The target is a bacterial HTH arsR-type domain-containing protein, with this sequence: MENYLSARFNALGDATRLAVVERLSGGSQTVSDLAKAHPMVLSAFTKHLGILERAGLITTEKVGRVRICHLNHAAMADLEGWLTDRQALWNRRLHRLERLIQSEKDDLP

The starting binder is an antibody Fv: VH: QVQLVQSGAEVKKPGASVKVSCKGSGYNIASYWMHWVRQAPGQRLEWIGEIYAGLDYTKYNQKFKGRVTLTVDISASTAYMELSSLRSEDTAVYYCARLLLDYGDEHAPDIWGQGTLVTVSS VL: DVVMTQSPLSLPVTPGEPASISCRSSQSLLFSDGDSYLNWYLQKPGQSPQLLIYGASNRASGVPDRFSGSGSGTDFTLKISRVEAEDVGVYYCMQGLLAPLTFGQGTKVEIK

Predicted structure:
């Protein structure tokens, strides 16, 4: 569980891989179309796709002579959920601290 | 065991086209990246483009701006480079070179053809 | 385009002595996993280029261990610990990351 989360954040910590995920948010695309949008040679670009696929953020499938990349929307929802949970936890901690400060302030002479 | 054998030397006039062949043996040509590189006399190596037949993918050096076409005949295990509208500055030895890896890891081209001299003269 | 600059361009050497060739790229060749896409080739007279070093420091199959590569990012070095007569030729660095793939000017190594 924690290994998946860490691997996914590491995979998104690169400008090229982040751009690929953003493009795939608009719909699935072929490896060739994705690669043409980036300045690197195909072999270097497919290394980025491999990192994303091993992290579970994308999937690929071969249809004839074409390989199609799909965003894993469930994986993206898991990341969003984790971030939302952390923000909610921080908000509860801040509100509890605010109540403690106010109660101490009220007790002062 | 893996070999790339290129077609023989060619002499062309300005404005003509040339098609250089590169026959691979000992591997599946559709599963590997093929690069084309040239070297004019006394000059550094110059990348022409890449083709990966398994993904129907090509990328070209913009210097050649529409004059180069890379293709692969998978059944013949042969890659082709066609250069059109030839000029005297296109005189060079043309190489095909295979990138060893299929997916995921970076490597440089390691298997090179013997080269094909193309001479463009009036 | 990524500009590859080699130094020196001519390197006369005495057999048995070490040699060192530097290569600088105008842009970082570092991939996010720490690999550098810098390669070294030797082109002997009348021959096709021969891969010596890939990924900055990895010797290609069959390359003698007197050849070593080092560096990362933009600055790279090829070293020959003891030059032999068969090592004469032109050495090229090449970046394998960004299209168009680009080569250095070459370093001509000669026995003096």
């Amino acid at each position: 569980m924690e290994n998946y989360l860490s691997a996914r954040f590491n995979a998104l910590g690169d400008a090229t891989r982040l751009a690929v995920v953003e493009r795939l948010s608009g719909g699935s695309q072929t490896v060739s179309d994705l690669a043409k949008a980036h300045p690197m040679v195909l072999s270097a670009f497919t290394k980025h796709l491999g990192i994303l696929e091993r992290a579970g953020l994308i999937t690929t499938e071969k249809v004839g002579r074409v390989r199609i990349c799909h965003l894993n929307h469930a994986a993206m929802a898991d990341l969003e959920g984790w971030l939302t949970d952390r923000q909610a936890l921080w908000n509860r901690r801040l509100h509890r601290l605010e109540r403690l400060i106010q109660s101490e302030k009220d007790d002062l002479p | 065991q893996v070999q790339l054998v290129q077609s023989g030397a060619e002499v062309k006039k300005p404005g003509a086209s040339v098609k250089v062949s590169c026959k691979g043996s000992g591997y599946n040509i559709a599963s590997y990246w093929m690069h084309w590189v040239r070297q004019a006399p006394g000059q550094r190596l110059e990348w022409i483009g890449e083709i990966y037949a398994g993904l129907d993918y090509t990328k070209y050096n913009q210097k050649f701006k529409g004059r180069v076409t890379l293709t692969v005949d998978i059944s013949a295990s042969t890659a082709y480079m066609e250069l059109s509208s030839l000029r005297s500055e296109d005189t060079a030895v043309y190489y095909c070179a295979r990138l060893l890896l299929d997916y995921g890891d970076e490597h440089a081209p390691d298997i090179w053809g013997q080269g094909t001299l193309v001479t463009v003269s009036s | 385009d990524v500009v590859m600059t080699q130094s020196p361009l001519s390197l006369p050497v005495t057999p048995g002595e070490p040699a060192s060739i530097s290569c600088r790229s105008s842009q970082s060749l570092l991939f996010s996993d720490g690999d550098s896409y810098l390669n070294w080739y030797l082109q002997k007279p009348g021959q096709s280029p021969q891969l010596l070093i890939y990924g900055a420091s990895n010797r290609a199959s069959g390359v003698p261990d007197r050849f070593s590569g080092s560096g990362s990012g933009t600055d790279f070095t090829l070293k020959i610990s003891r030059v032999e007569a068969e090592d004469v030729g032109v050495y090229y660095c090449m970046q394998g990351l960004l299209a168009p793939l680009t080569f250095g000017q070459g370093t001509k190594v000669e026995i003096k």

The site centres on a target loop, H38 to V41, and the helix that follows it, which presents L42, S43, A44, K47, H48 and I51. VH covers L42 and reaches across to the helical residues V31, S32 and A35. VL lays CDR-L3 along the loop and gathers CDR-L1 around K47. Binder residues carry VH or VL, unprefixed residues are the target's, and numbering is sequential along each chain rather than by an antibody scheme. All structures and binding effects here are computed predictions, with nothing measured at the bench. Each variant is built on the best design so far, the baseline, and compared with it.

VL L101I changes a CDR-L3 leucine that rests against V41. Against the baseline, predicted binding is stronger, and the edit is carried forward. The isoleucine still meets V41, while VL L98 loses its packing against P39. Branching closer to the backbone may fit the valine more snugly, though the contacts alone do not explain the gain.

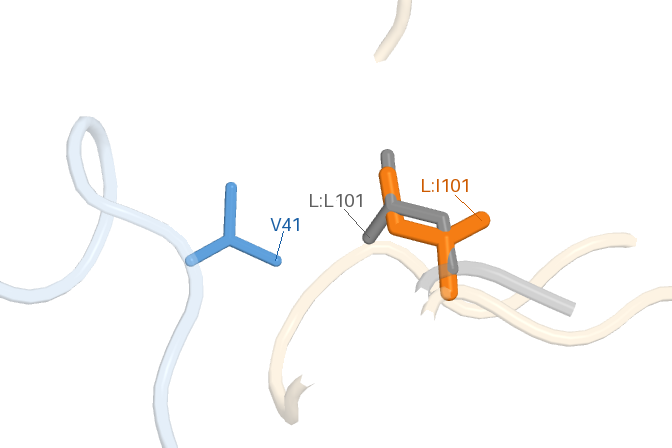
VL L101I, with the old side chain in gray, the new one in orange and target V41 in blue. Only one of the repeated predictions is pictured each time, with dashes for its possible hydrogen bonds; the text goes by what most predictions agree on, which may be fewer bonds.

VH H35M replaces a CDR-H1 histidine that only grazes V41. The prediction marks this as a far worse binder, so the histidine stays. The variant has no reliable bound pose. So slight a contact hardly accounts for so large a loss. This position usually faces the junction of VH and VL, and the histidine may be supporting the residues that do meet the target.

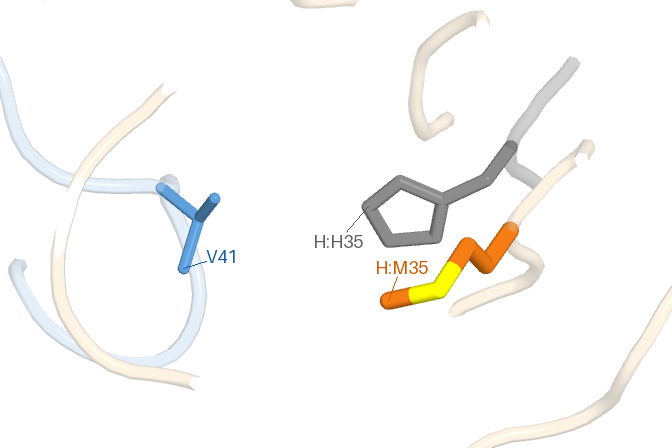
VH H35M, shown with target V41.

VL D35W puts tryptophan in place of a CDR-L1 aspartate that forms a salt bridge with K47. Modelled engagement of the target falls sharply, and the baseline stands. The Fv can no longer be placed with confidence. The likely cost is twofold: the lysine loses a charge partner, and a bulky indole has to fit where a small carboxylate sat.

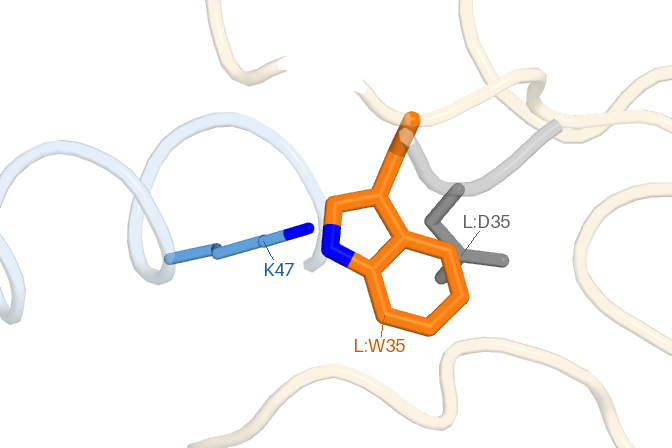
VL D35W, shown with target K47.

VH L55F and VL A99L come together. The CDR-H2 leucine lies against V31 and L42, and the CDR-L3 alanine makes a main-chain hydrogen bond with the backbone of P39. Relative to the baseline, the pair is predicted to bind more weakly, and neither edit is kept. No trustworthy pose emerges. Both edits add bulk, so crowding is plausible, but the loss cannot be assigned to either one.

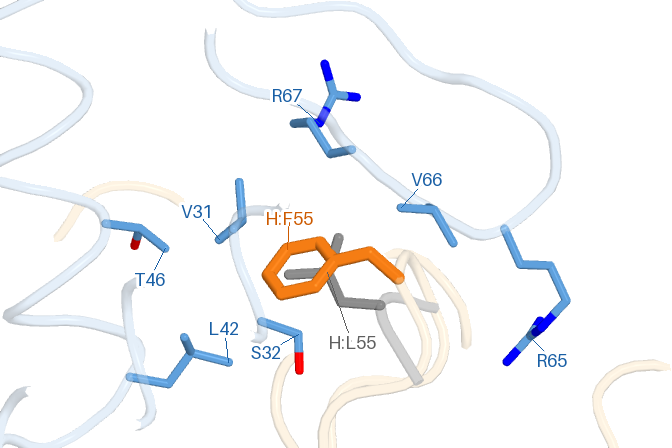
VH L55F, with target residues including V31, S32, L42 and V66.

VH L55D, on its own, swaps that same leucine on V31 and L42 for an acid. This reads as probably a neutral change in computed binding, and the baseline keeps its leucine. The aspartate hydrogen-bonds to S32 and sits against V66 in a target strand. These contacts seem to make up for the lost ones, suggesting that this edge of the site accepts either polar or apolar chemistry.

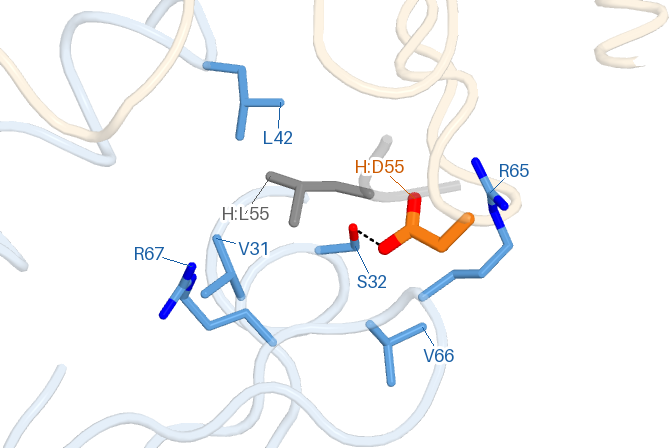
VH L55D, with target residues including V31, S32, L42 and V66.

VH Y57V shortens a CDR-H2 tyrosine that stretches across S32, A35, K36 and L42. Predicted engagement wanes, and the edit is dropped. Valine holds on to S32 and L42 but not A35 or K36, and VH Y52 comes away from L42. New contacts appear elsewhere, VH K59 with L42, VL S32 with D14 and a hydrogen bond from VL Y37 to K47, but they apparently do not replace the broad cover of the ring.

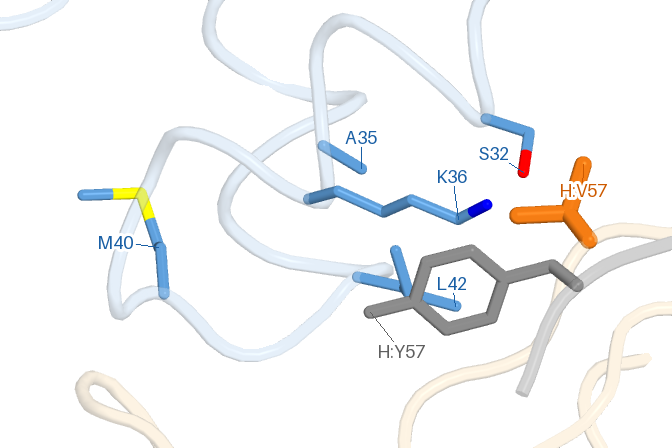
VH Y57V, with target S32, A35, K36, M40 and L42.

VH Y57F removes only that tyrosine's hydroxyl, and comes with VL F31D, which replaces a CDR-L1 phenylalanine lying over K47, H48 and I51. Compared with the baseline, predicted binding is about equivalent, and neither edit is adopted. VH F57 contacts V31 and S32, while VL D31 forms a salt bridge with K47. VL S32 moves its hydrogen bond from R17 to D14. VH K59 gives up the A35 backbone and touches L42, which VH Y52 leaves. Both edits may be harmless, or a gain at one may cancel a loss at the other.

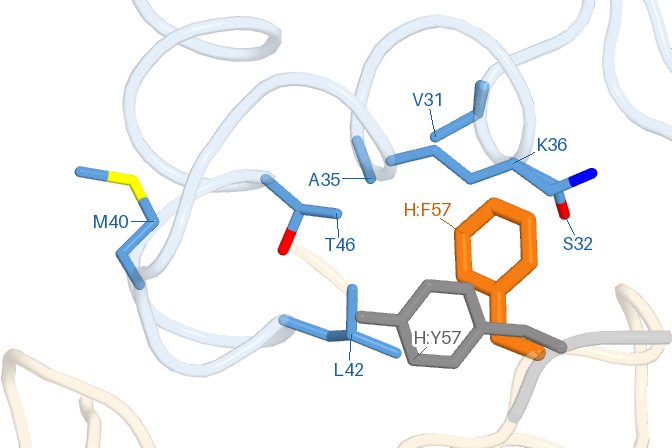
VH Y57F, with target residues including V31, S32, A35, K36 and L42.

VL L97R alters a CDR-L3 leucine whose main chain hydrogen-bonds to that of V41. The computed verdict is a much worse binder, and the leucine remains. No dependable complex is obtained. Arginine could in principle make the same backbone bond, so the side chain is the suspect: its length and positive charge may unsettle the loop, or sit poorly near a helix that already carries K47.

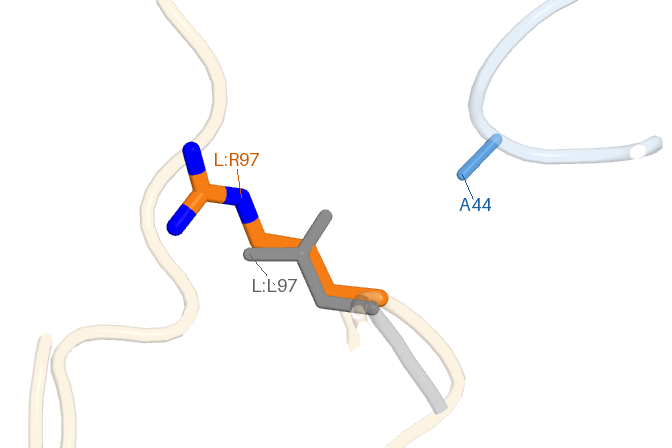
VL L97R, shown with target A44.

VH E50L replaces a CDR-H2 glutamate that hydrogen-bonds to the backbone of L42 and also packs against that residue. Engagement is predicted to drop steeply, so the baseline is unchanged. The variant's position on the target is uncertain. The carboxylate probably accepts a bond from an exposed amide near the start of the helix, and leucine would cover that amide without satisfying it.

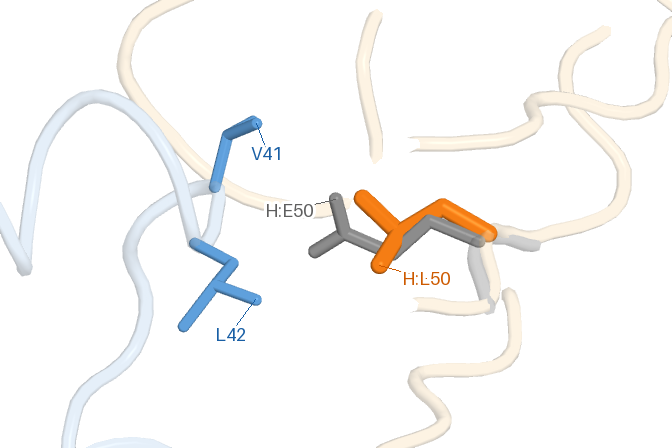
VH E50L, with the variant superposed on the baseline pose beside target V41 and L42.

VH W33P exchanges a CDR-H1 tryptophan, which leans on L42 and S43, for proline. Set against the baseline, predicted binding is far stronger, and this variant becomes the baseline. The proline only brushes L42, so new contacts do not explain the gain. Perhaps the indole crowds the helix and its removal lets neighbouring residues seat better, or perhaps proline steadies CDR-H1 in a useful shape.

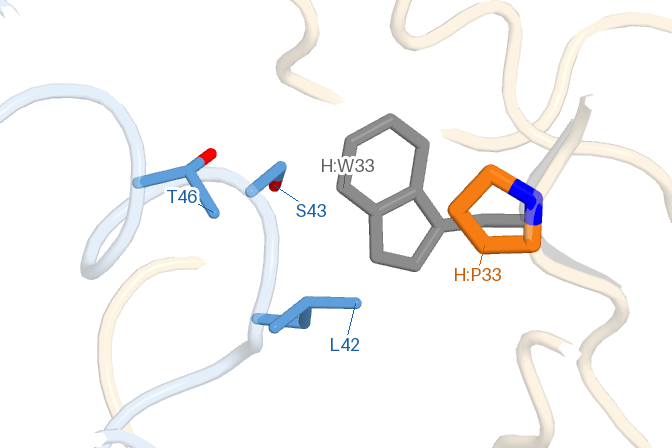
VH W33P, with target L42, S43 and T46.

VH K59L is paired with VL L97I. The CDR-H2 lysine donates hydrogen bonds to the backbone of A35, H38 and M40, and the CDR-L3 leucine makes the main-chain bond to V41. The prediction points to a worse binder, and both edits are set aside. VL I97 preserves its backbone bond, but VH L59 scarcely reaches M40, and VH Y57 slips off K36. Losing the ammonium group among those carbonyls is the likelier cause, although neither edit is tested alone.

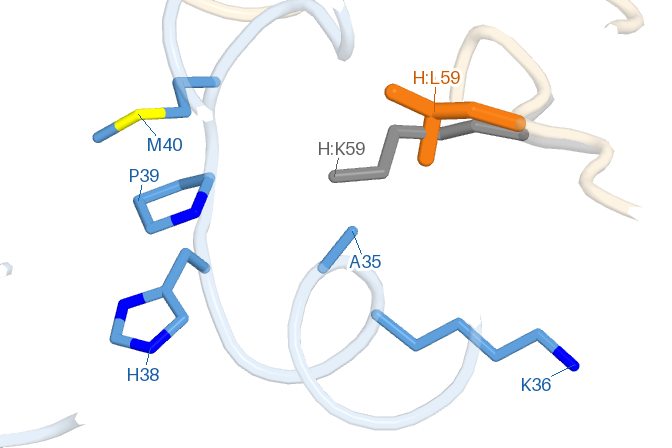
VH K59L, with target A35, K36, H38, P39 and M40.

VH Y103T is combined with VL F31D. The CDR-H3 tyrosine has no consistent contact with the target, while the CDR-L1 phenylalanine covers K47, H48 and I51. Modelled engagement strengthens, and both edits go forward. VH T103 also makes no lasting contact, and VL D31 again pairs with K47 as VL S32 switches from R17 to D14. VH L55 picks up V31 and R67, and VH K59 loses its bond to A35. The salt bridge is an appealing explanation, but VL F31D was also part of a neutral pair on an earlier baseline, so the credit cannot be divided.

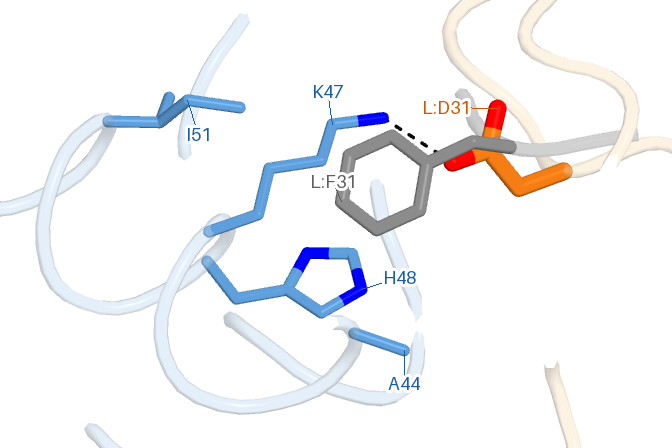
VL F31D, with target A44, K47, H48 and I51.

VH H107D changes a CDR-H3 histidine that has no regular partner on the target. Versus the baseline, expected binding is much the same, and the histidine is retained. The aspartate finds no partner either, so the added charge presumably lies too far from the interface to matter.

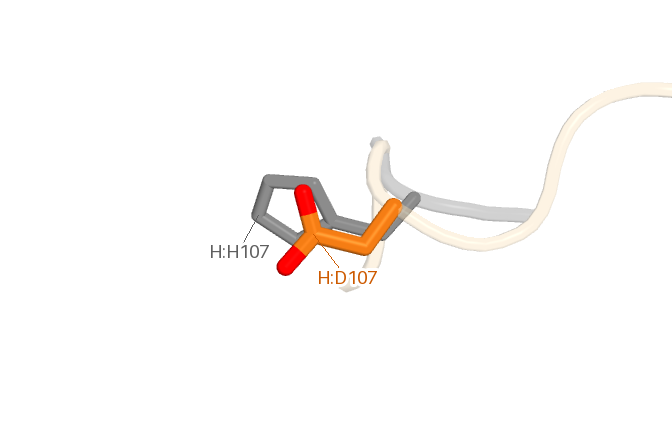
VH H107D, with no target residue near enough to be drawn.

VH L100P puts proline at another CDR-H3 position without a persistent target contact. By prediction it is probably a neutral change, and it is not taken up. The proline likewise stays off the target, and whatever constraint it places on the loop seems to matter little to the interface.

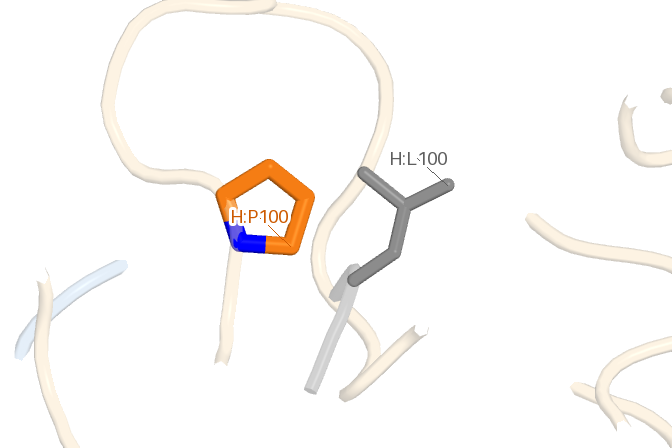
VH L100P, with the baseline binder superposed on the variant's pose and no target residue near enough to be drawn.

VH Y57R substitutes arginine for the tyrosine spanning S32, A35, K36 and L42. Computed engagement weakens greatly, and the tyrosine stays. There is no convincing pose to inspect. A flexible cation would give up the ring's packing and could be repelled by K36. Together with the loss for valine and the neutral pair containing phenylalanine, this suggests a preference for an aromatic ring.

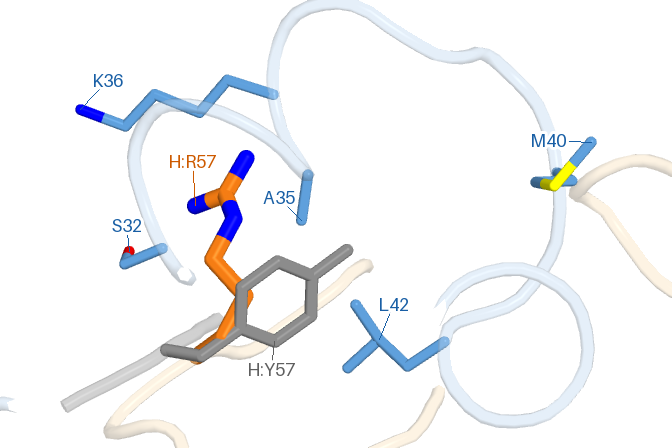
VH Y57R, with target S32, A35, K36, M40 and L42.

The best design overall carries VH W33P, VH Y103T, VL F31D and VL L101I. Its interface is confidently modelled, and it is predicted to bind far better than the start: VH: QVQLVQSGAEVKKPGASVKVSCKGSGYNIASYPMHWVRQAPGQRLEWIGEIYAGLDYTKYNQKFKGRVTLTVDISASTAYMELSSLRSEDTAVYYCARLLLDTGDEHAPDIWGQGTLVTVSS VL: DVVMTQSPLSLPVTPGEPASISCRSSQSLLDSDGDSYLNWYLQKPGQSPQLLIYGASNRASGVPDRFSGSGSGTDFTLKISRVEAEDVGVYYCMQGLLAPITFGQGTKVEIK

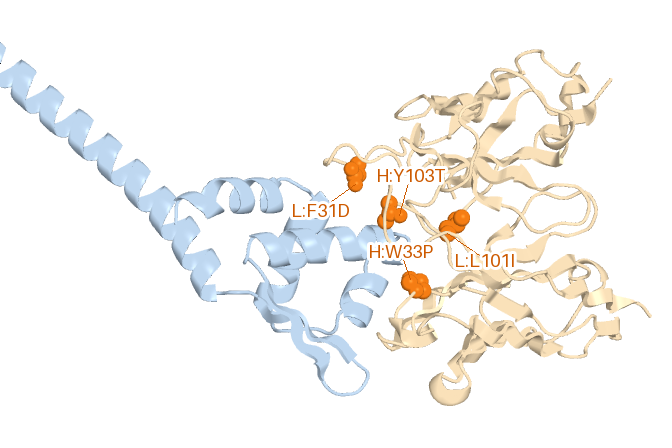
The whole final complex, with the target in pale blue, the binder in pale orange and the side chains that differ from the start as orange spheres.

What the predictions favor is, first, a binder that satisfies the exposed target backbone from H38 to L42. That means a carboxylate at VH 50 for L42, probably a lysine at VH 59 for H38 and M40, and main-chain bonds from VL 97 and VL 99 to V41 and P39. Around this polar core they favor fitted packing: an aromatic ring at VH 57, VH Y52 against L42, isoleucine over leucine at VL 101, and compact proline over tryptophan at VH 33. Opposite K47 and R17 they favor an acidic CDR-L1, where the best design has aspartates at VL 31, VL 33 and VL 35, the evidence being clearest for VL 35. There is some latitude at VH 55, VH 100 and VH 107.

The changes to avoid are arginine at VH 57 or VL 97, a small side chain such as valine at VH 57, and hydrophobic replacements for the charged anchors at VH 50, VL 35 and probably VH 59. VH H35 is also best left in place, little as it touches the target.